Designing a nanobody against the pyocin activator protein PrtN

A protein surface that mixes hydrophobic and charged side chains poses a double problem: a binder must cover the nonpolar groups without stranding polar ones away from water. The largely helical site considered here, on the pyocin activator protein PrtN from Rhodobacterales, is such a surface. All structures were modeled, so every effect on binding should be read as a prediction.

Target sequence: MDTTELLLKHYGFRPYIPLAEAGSLWGHTEKTMKDKIDSGEIRLPYFTSDGKQKSVKLVRVANIATILDQRSAEADREFAKLWS

Starting nanobody sequence: QVQLQESGGGLVQAGGSLRLSCAASGRGVELYTIGWFRQAPGKEREFVAAIEWLSGSTKYVDSVKGRFTISRDNSKNTVYLEMNSLKPEDTAVYYCGAAHLFAADTASPDEYVYWGQGTQVTVSS

Structure prediction before any mutation:
């Protein structure tokens, strides 16, 4: 089961979840998540279904999985350097 | 909210073995990294081992590599620390903690937001 499938299973197979809910994976509030995404610190695009600022901000679960996979790949490369 | 309970500590002779358990309960336990830390009297809490629950990825401090094994049982929501070839310098209170999935440094105790009560491990010579 790949990373996207594991996360989808956790989120009840919703392909999009609220930014506030995704923030739990970092321990961040929605505001902190938004600020860090807007600054470029977290590469997790968010959107609203209707484009309005007051609407719920959503993220794609697959994009969260990509972040985790990228961090895992970086760790594997560092591990290979240390243990080669 | 995640609640953690350690068990399995005790007194053991040098060269012996112990298995610690960290039972986790609460919503979304699988979205945490579980770490084992230890604290000897008068010292700072230090990193021992961690496992990222979702992926099973593990990390160890150098002094325990080859002697300690961290593992998880998803059906019981429990993380284990198998400690073999124990030395007197392994004597400490062992704590399990939970860090968020995207914690920056799982070897840092500051990244851990939930902690158990601790279990004493004493290794006699």
């Amino acid at each position: 089961m790949d990373t996207t499938e594991l996360l989808l299973k956790h989120y009840g197979f919703r392909p999009y979840i609220p930014l506030a809910e995704a923030g739990s994976l970092w321990g961040h509030t929605e505001k902190t998540m938004k600020d860090k995404i807007d600054s470029g610190e977290i590469r997790l695009p968010y959107f609203t279904s209707d484009g309005k600022q007051k609407s719920v901000k959503l993220v794609r679960v697959a994009n969260i999985a990509t972040i985790l996979d990228q961090r895992s790949a970086e760790a594997d490369r560092e591990f290979a350097k240390l243990w080669s | 909210q995640v609640q953690l309970q350690e068990s399995g500590g005790g007194l053991v002779q040098a060269g012996g073995s112990l298995r610690l358990s960290c039972a986790a309960s609460g919503r979304g336990v699988e979205l945490y990294t579980i770490g084992w830390f230890r604290q000897a009297p008068g010292k700072e809490r230090e990193f021992v081992a961690a496992i990222e629950w979702l992926s099973g990825s593990t990390k160890y401090v150098d002094s325990v590599k080859g002697r300690f094994t961290i593992s998880r049982d998803n059906s019981k929501n429990t993380v284990y620390l198998e400690m073999n070839s124990l030395k007197p310098e392994d004597t400490a209170v062992y704590y399990c903690g939970a860090a968020h999935l995207f914690a920056a440094d799982t070897a840092s105790p500051d990244e851990y937001v939930y902690w158990g009560q601790g279990t004493q491990v004493t290794v006699s010579s």

Numbering runs sequentially along each chain rather than by an antibody convention. Initially, the nanobody's CDR1 touched target His10 and Leu25, CDR2 touched Leu6, and CDR3 lay along Ser24 to Gly27 and reached Ile64, Ile67, Leu68 and Arg71. Each variant was compared with the baseline, the best design up to that point. Substituted residues always belong to the binder, and the residues they contact belong to the target.

1. The first variant was S55I/F102M/A104P. Phe102 in CDR3 had bonded backbone to backbone with Leu25 and packed against Leu25, Trp26, Ile64, Ile67, Leu68 and Arg71; Ser55 (CDR2) and Ala104 (CDR3) had no stable partners. With these substitutions, predicted engagement was enhanced, and the variant became the baseline. Ile55 reached Leu68, Pro104 grazed Arg71, and Met102 kept most of the packing while adding a backbone hydrogen bond to Arg71. Binder Glu30 also settled against His10. Added nonpolar cover may have helped, but no substitution was isolated.

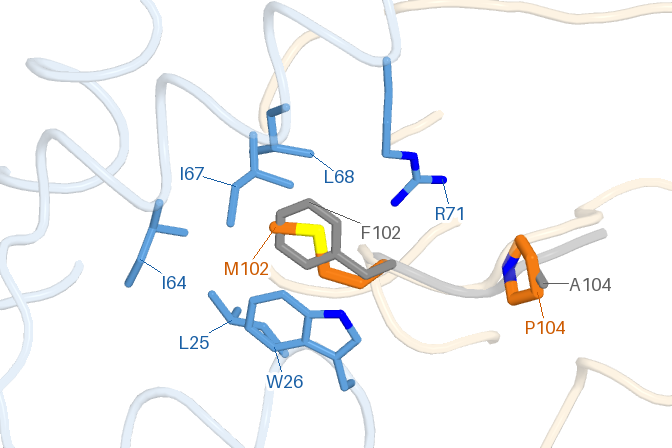
F102M/A104P near target Leu25, Trp26, Leu68 and Arg71, with old side chains gray, new ones orange and target residues blue. These views use one predicted model apiece and draw its polar contacts as dashes; a bond that most other predictions lack is treated as absent in the text.

2. E30D/H100F/M102V altered Glu30 in CDR1, hydrogen-bonded to His10; His100 in CDR3, which bonded to the Ser24 backbone and lay on Trp26 and Gly27; and Met102. The combination was predicted to be strongly unfavorable for binding. No reliable pose emerged. Phenylalanine cannot make histidine's side-chain hydrogen bond and valine lacks methionine's reach, so either could have contributed.

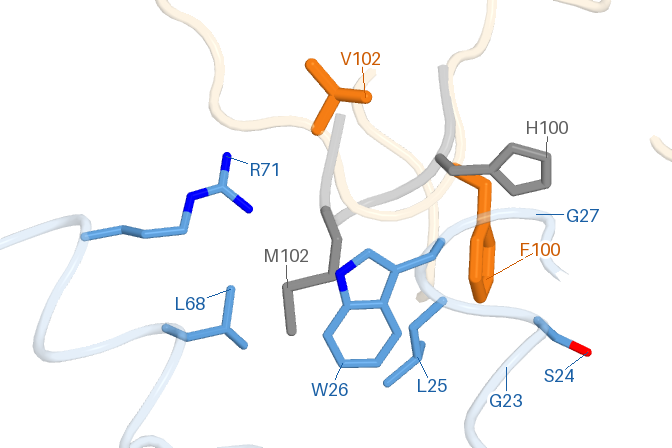
H100F/M102V laid onto the earlier pose, beside target Ser24, Leu25, Trp26 and Gly27.

3. L101F/M102F placed aromatic rings in CDR3 where Leu101 touched Leu68 and Met102 lay against Leu25 and Trp26. Carrying both, the binder was expected to fall far below the baseline. It could not be placed with confidence. Since the starting design had accommodated Phe102, crowding by Phe101 or by the adjacent rings was plausible.

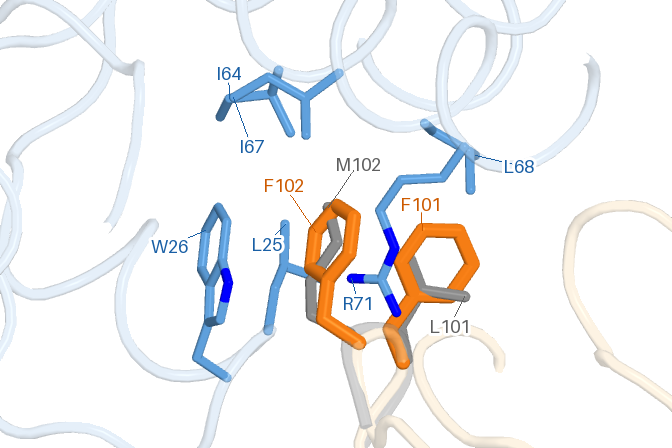
L101F/M102F with target Leu25, Trp26, Leu68 and Arg71.

4. S57K/K59M changed two CDR2 residues that lacked lasting contacts. When the binder took them on, modeled engagement improved, and both were carried forward. Lys57 packed against and hydrogen-bonded to Ser72 and formed a salt bridge with Asp76, while Met59 found no steady partner. The new charge pair was the likelier explanation.

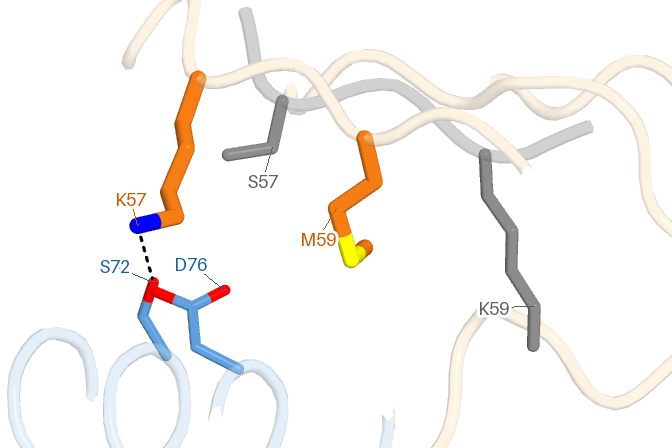
S57K/K59M with target Ser72 and Asp76.

5. K57S/M102F/P104A restored three original residues, replacing the lysine paired with Asp76, the methionine on Leu25 and Trp26, and the proline skimming Arg71. This was computed to be unfavorable. Phe102 regained its broad packing and Ala104 still brushed Arg71, but Ser57 scarcely reached Ser72. Losing the salt bridge probably accounted for part of the decline.

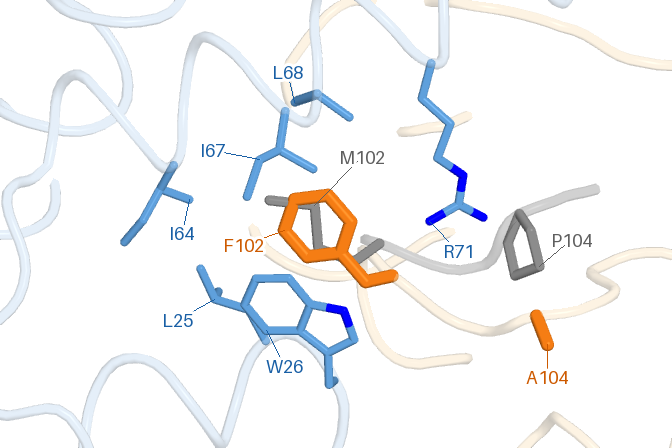
M102F/P104A with target Leu25, Trp26, Ile64 and Arg71.

6. I55F/M102V enlarged the residue resting on Leu6 and Leu68 and shortened the one on Leu25 and Trp26. With this pair included, the binder was predicted to underperform the baseline severely. No dependable pose was found. Both Val102 variants had now behaved this way, suggesting that a short, β-branched side chain fitted poorly, although neither tested it alone.

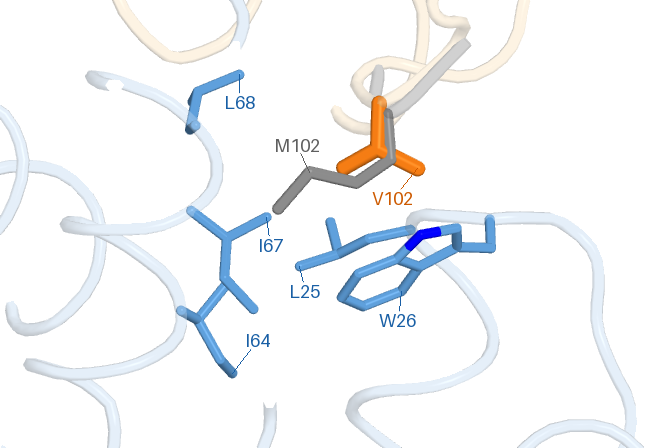
M102V laid onto the earlier pose, beside target Leu25, Trp26, Ile67 and Leu68.

7. G28D/I55T changed Gly28, which had no steady contact in CDR1, and Ile55, which rested on Leu6 and Leu68. Once the binder acquired them, its expected engagement rose, making this the baseline. Asp28 lay against His10, whereas Thr55 only skimmed the leucines. A carboxylate can suit a neighboring histidine, and that contact may have outweighed the lost packing.

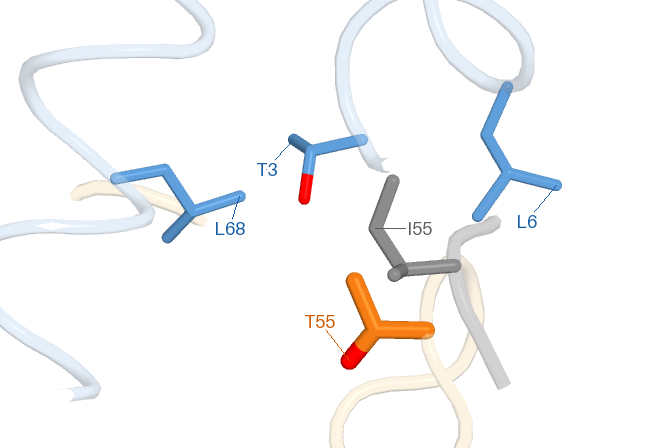
I55T with target Thr3, Leu6 and Leu68.

8. E30D/L31I/L54V made conservative changes to Glu30 on His10, Leu31 (CDR1) on His10 and Leu25, and Leu54 (CDR2) on Leu6 and Leu7. The set was unfavorable for predicted binding. Ile31 added a contact with Ser24, but Asp30 kept only its hydrogen bond and Val54 lost Leu7. The shorter side chains apparently covered this patch less well.

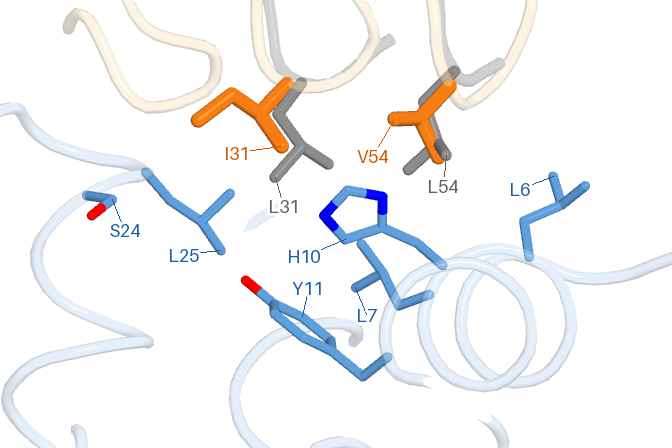
L31I/L54V with target Leu6, Leu7, His10 and Leu25.

9. L31F/K57R enlarged the leucine on His10 and Leu25 and exchanged the lysine on Ser72 and Asp76. So modified, the binder was expected to track the baseline closely, and it was not adopted. Phe31 additionally reached Tyr11, Arg57 paired with Asp69 instead, and Met102 touched Ile64. Both positions seemed to tolerate similar chemistry, though opposing effects could have canceled.

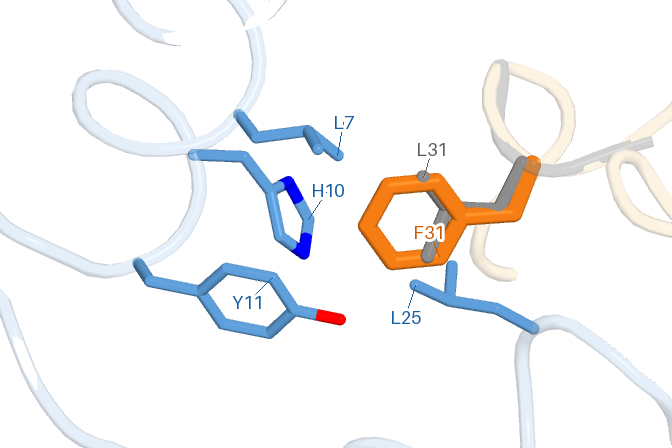
L31F with target Leu7, His10, Tyr11 and Leu25.

10. E52M/T55I/T106I replaced Glu52 (CDR2), which grazed Leu68 and Ser72; Thr55, which grazed Leu6 and Leu68; and Thr106 (CDR3), which had no regular partner. With these substitutions, predicted engagement was greatly enhanced, and the variant became the baseline. Met52 packed on Ser72, while Ile55 made only light contacts. Ile106 and framework Phe47 both met Phe79. Binder Leu101 regained Leu25 packing and Asp105 made a backbone hydrogen bond to Glu78, although Met102 lost its bond to Arg71. Covering Phe79 and removing a carboxylate from beside Leu68 were both plausible causes.

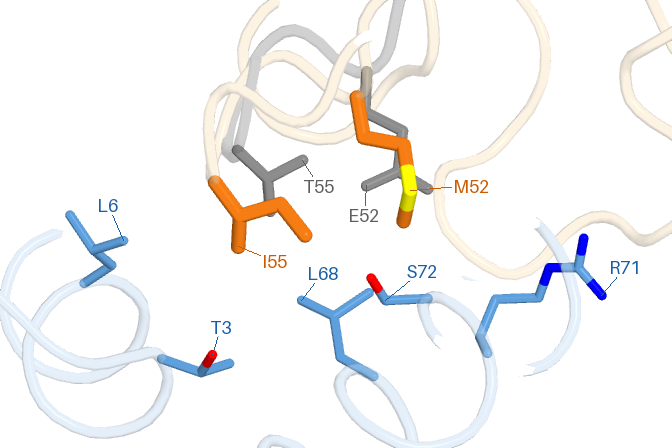
E52M/T55I with target Leu6, Leu68, Arg71 and Ser72.

11. L54E/L101M changed Leu54, on Leu6 and Leu7, and Leu101, which packed on Leu25 and Leu68 and shared a backbone hydrogen bond with Leu25. The pair was modeled as highly unfavorable. Glu54 hardly touched Leu6, Met101 retained only Leu68, and the contacts of Asp105 with Glu78 and Ile106 with Phe79 disappeared. A charge probably suited the leucine patch poorly, and CDR3 appeared to loosen too.

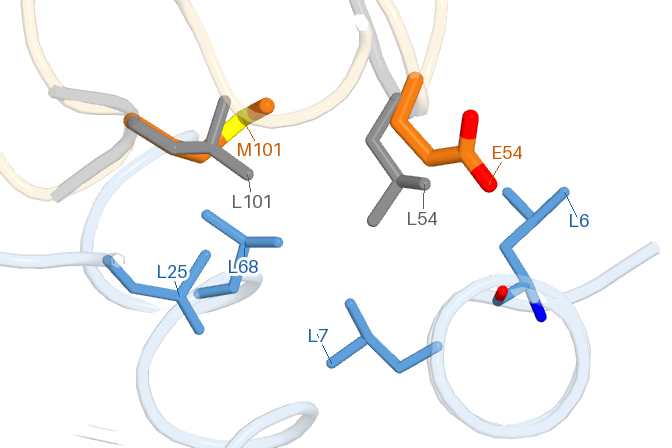
L54E/L101M with target Leu6, Leu7, Leu25 and Leu68.

12. L54N/A103G/A107I altered the same Leu54 along with two CDR3 alanines: Ala103, whose backbone bonded to Arg71, and Ala107, which touched Phe79. Bearing these, the binder was predicted to trail the baseline. Ile107 extended to Leu82, but Asn54 lost Leu7 and Gly103 lost the hydrogen bond. Binder Asp28 bonded to His10 as Glu30 let go. Reduced leucine packing and a more flexible loop may have outweighed the gains.

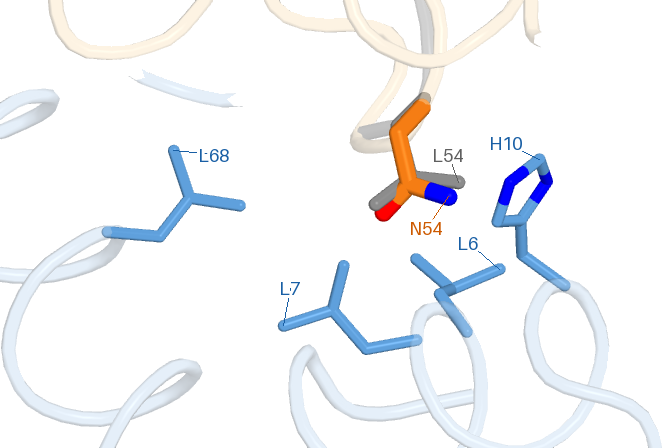
L54N with target Leu6, Leu7, His10 and Leu68.

13. A103P/A107V again changed the alanines contacting Arg71 and Phe79. On taking up this pair, the binder's computed engagement was sharply impaired. Val107 still touched Phe79, but Pro103 lost the Arg71 bond, Met52 left Ser72, and Asp105 left Glu78. Proline's constrained backbone may have reshaped the loop, though an effect of valine could not be excluded.

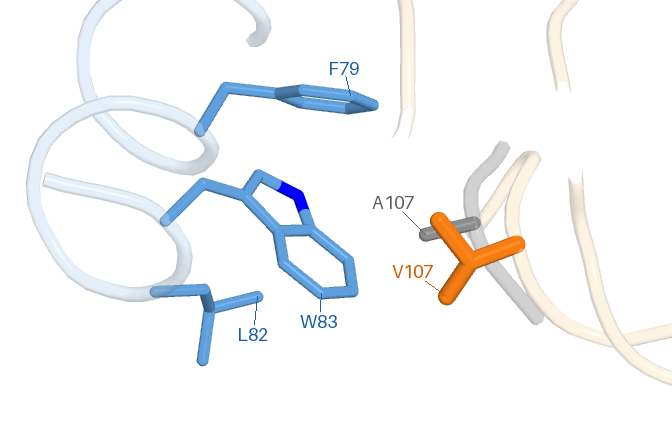
A107V with target Phe79, Leu82 and Trp83.

14. E30Y/L54S replaced the glutamate bonded to His10 and the leucine covering Leu6 and Leu7. These substitutions were predicted to be very unfavorable. Tyr30 preserved both packing and hydrogen bonding with His10, whereas Ser54 merely brushed Leu6 and Leu68. As with every replacement of Leu54, the Leu7 contact vanished, pointing to that loss as a likely cause.

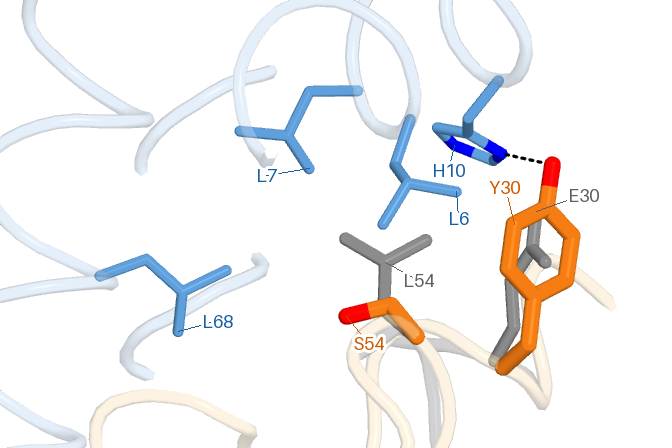
E30Y/L54S with target Leu6, Leu7, His10 and Leu68.

15. I55S/M102F reverted Ile55, lightly touching Thr3, Leu6, Leu68 and Ser72, and Met102, packed on Leu25, Trp26, Ile67 and Leu68. With both included, the binder was expected to lag far behind the baseline. Ser55 only grazed Leu6, and Phe102 added Ile64 and Arg71. However, the pose shifted: binder Phe47 and Met59 left Phe79, and Met52 moved from Ser72 to Leu68. Better local packing seemed to come at the expense of distant contacts.

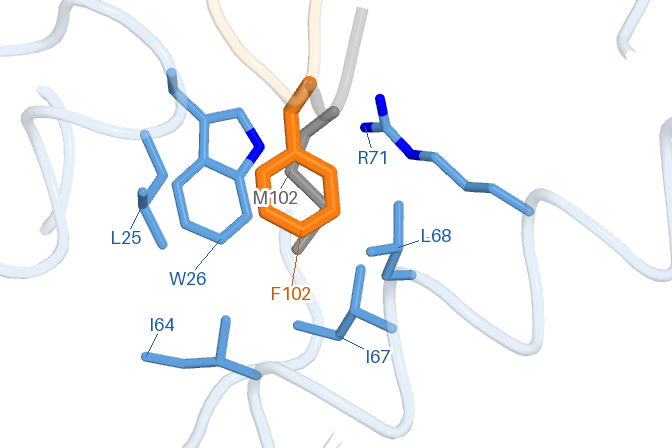
M102F with target Leu25, Trp26, Ile64, Ile67 and Arg71.

16. M102F/I106P combined the same change on Leu25 and Trp26 with replacement of the isoleucine on Phe79. Modeled engagement was severely impaired. Phe102 again packed broadly, but Pro106 made no stable contact. Binder Phe47 lost Phe79, Met52 lost Ser72, and framework Asp62 lost Trp83. Uncovering this aromatic patch probably mattered, whichever substitution caused it.

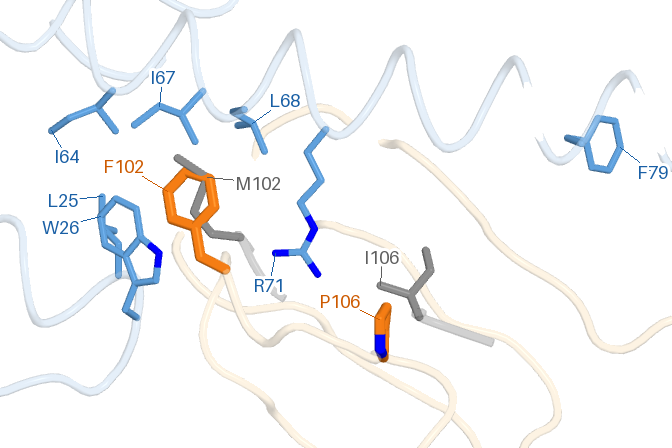
M102F/I106P with target Leu25, Trp26, Arg71 and Phe79.

17. K57I/L101I changed the lysine paired with Asp76 and the leucine bonded to Leu25. The combination was strongly unfavorable for expected binding. Both isoleucines kept the earlier packing, yet the salt bridge and the backbone bond to Leu25 were lost, as was the bond from Asp105 to Glu78. Nonpolar contact apparently could not replace these polar interactions.

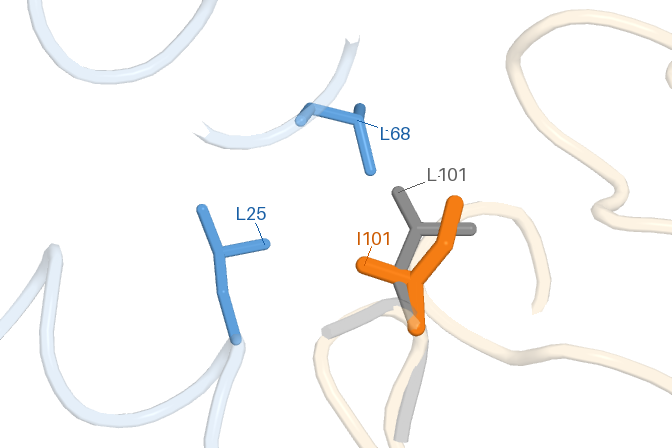
L101I with target Leu25 and Leu68.

18. L101D/D105G altered Leu101, on Leu25 and Leu68, and Asp105, whose backbone bonded to Glu78 while the two negative charges sat close together. With this pair present, the binder was predicted to underperform the baseline. Asp101 kept Leu68 but lost Leu25, and Gly105 retained the backbone bond without the repulsion. That relief may have softened the decline, but the contacts did not establish why aspartate fared better than the nonpolar replacements at 101.

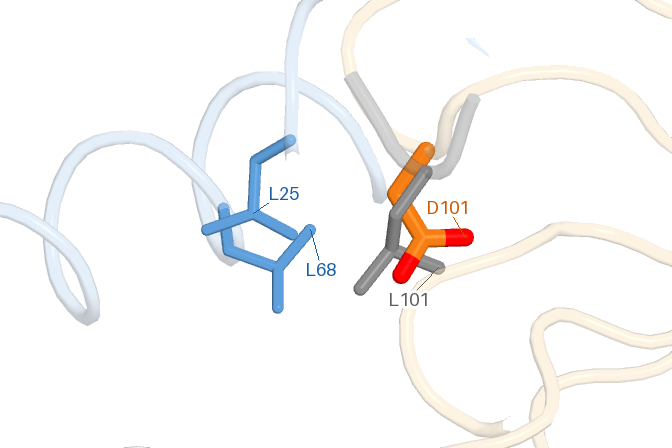
L101D with target Leu25 and Leu68.

The best design overall was variant 10, which carried G28D/E52M/S55I/S57K/K59M/F102M/A104P/T106I relative to the start. It was predicted to bind far better than the starting nanobody, with a confidently modeled interface.

Final nanobody sequence: QVQLQESGGGLVQAGGSLRLSCAASGRDVELYTIGWFRQAPGKEREFVAAIMWLIGKTMYVDSVKGRFTISRDNSKNTVYLEMNSLKPEDTAVYYCGAAHLMAPDIASPDEYVYWGQGTQVTVSS

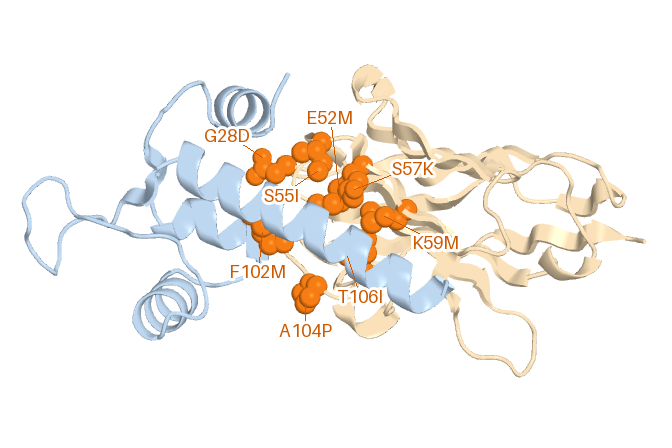
The final complex, with the target pale blue, the binder pale orange and side chains that differ from the start as orange spheres.

The predictions favored a binder that anchored CDR3 at target Leu25 and Trp26 while also covering the patches around Leu6 and Phe79. The anchor used His100 to bond to the Ser24 backbone, Leu101 and Met102 to combine nonpolar packing with backbone bonds to Leu25, and Ala103 to bond to Arg71. Target Leu6 and Leu7 favored leucine at binder position 54, and Phe79 suited the nonpolar cluster of Phe47, Met59, Ile106 and Ala107. Around these, the models favored Asp28, Glu30 and a large hydrophobic residue at 31 beside His10, methionine at 52 against Ser72, and a long cationic side chain at 57 near Asp76 or Asp69.

The predictions argued against shorter or polar residues at 54, replacing Leu101, valine at 102, proline at 103 or 106, glycine at 103, and losing the charge at 57. Phenylalanine at 102 packed more widely than methionine, yet every variant restoring it fared worse. Because substitutions were always made in groups, these preferences remain inferences, best supported where several variants agreed.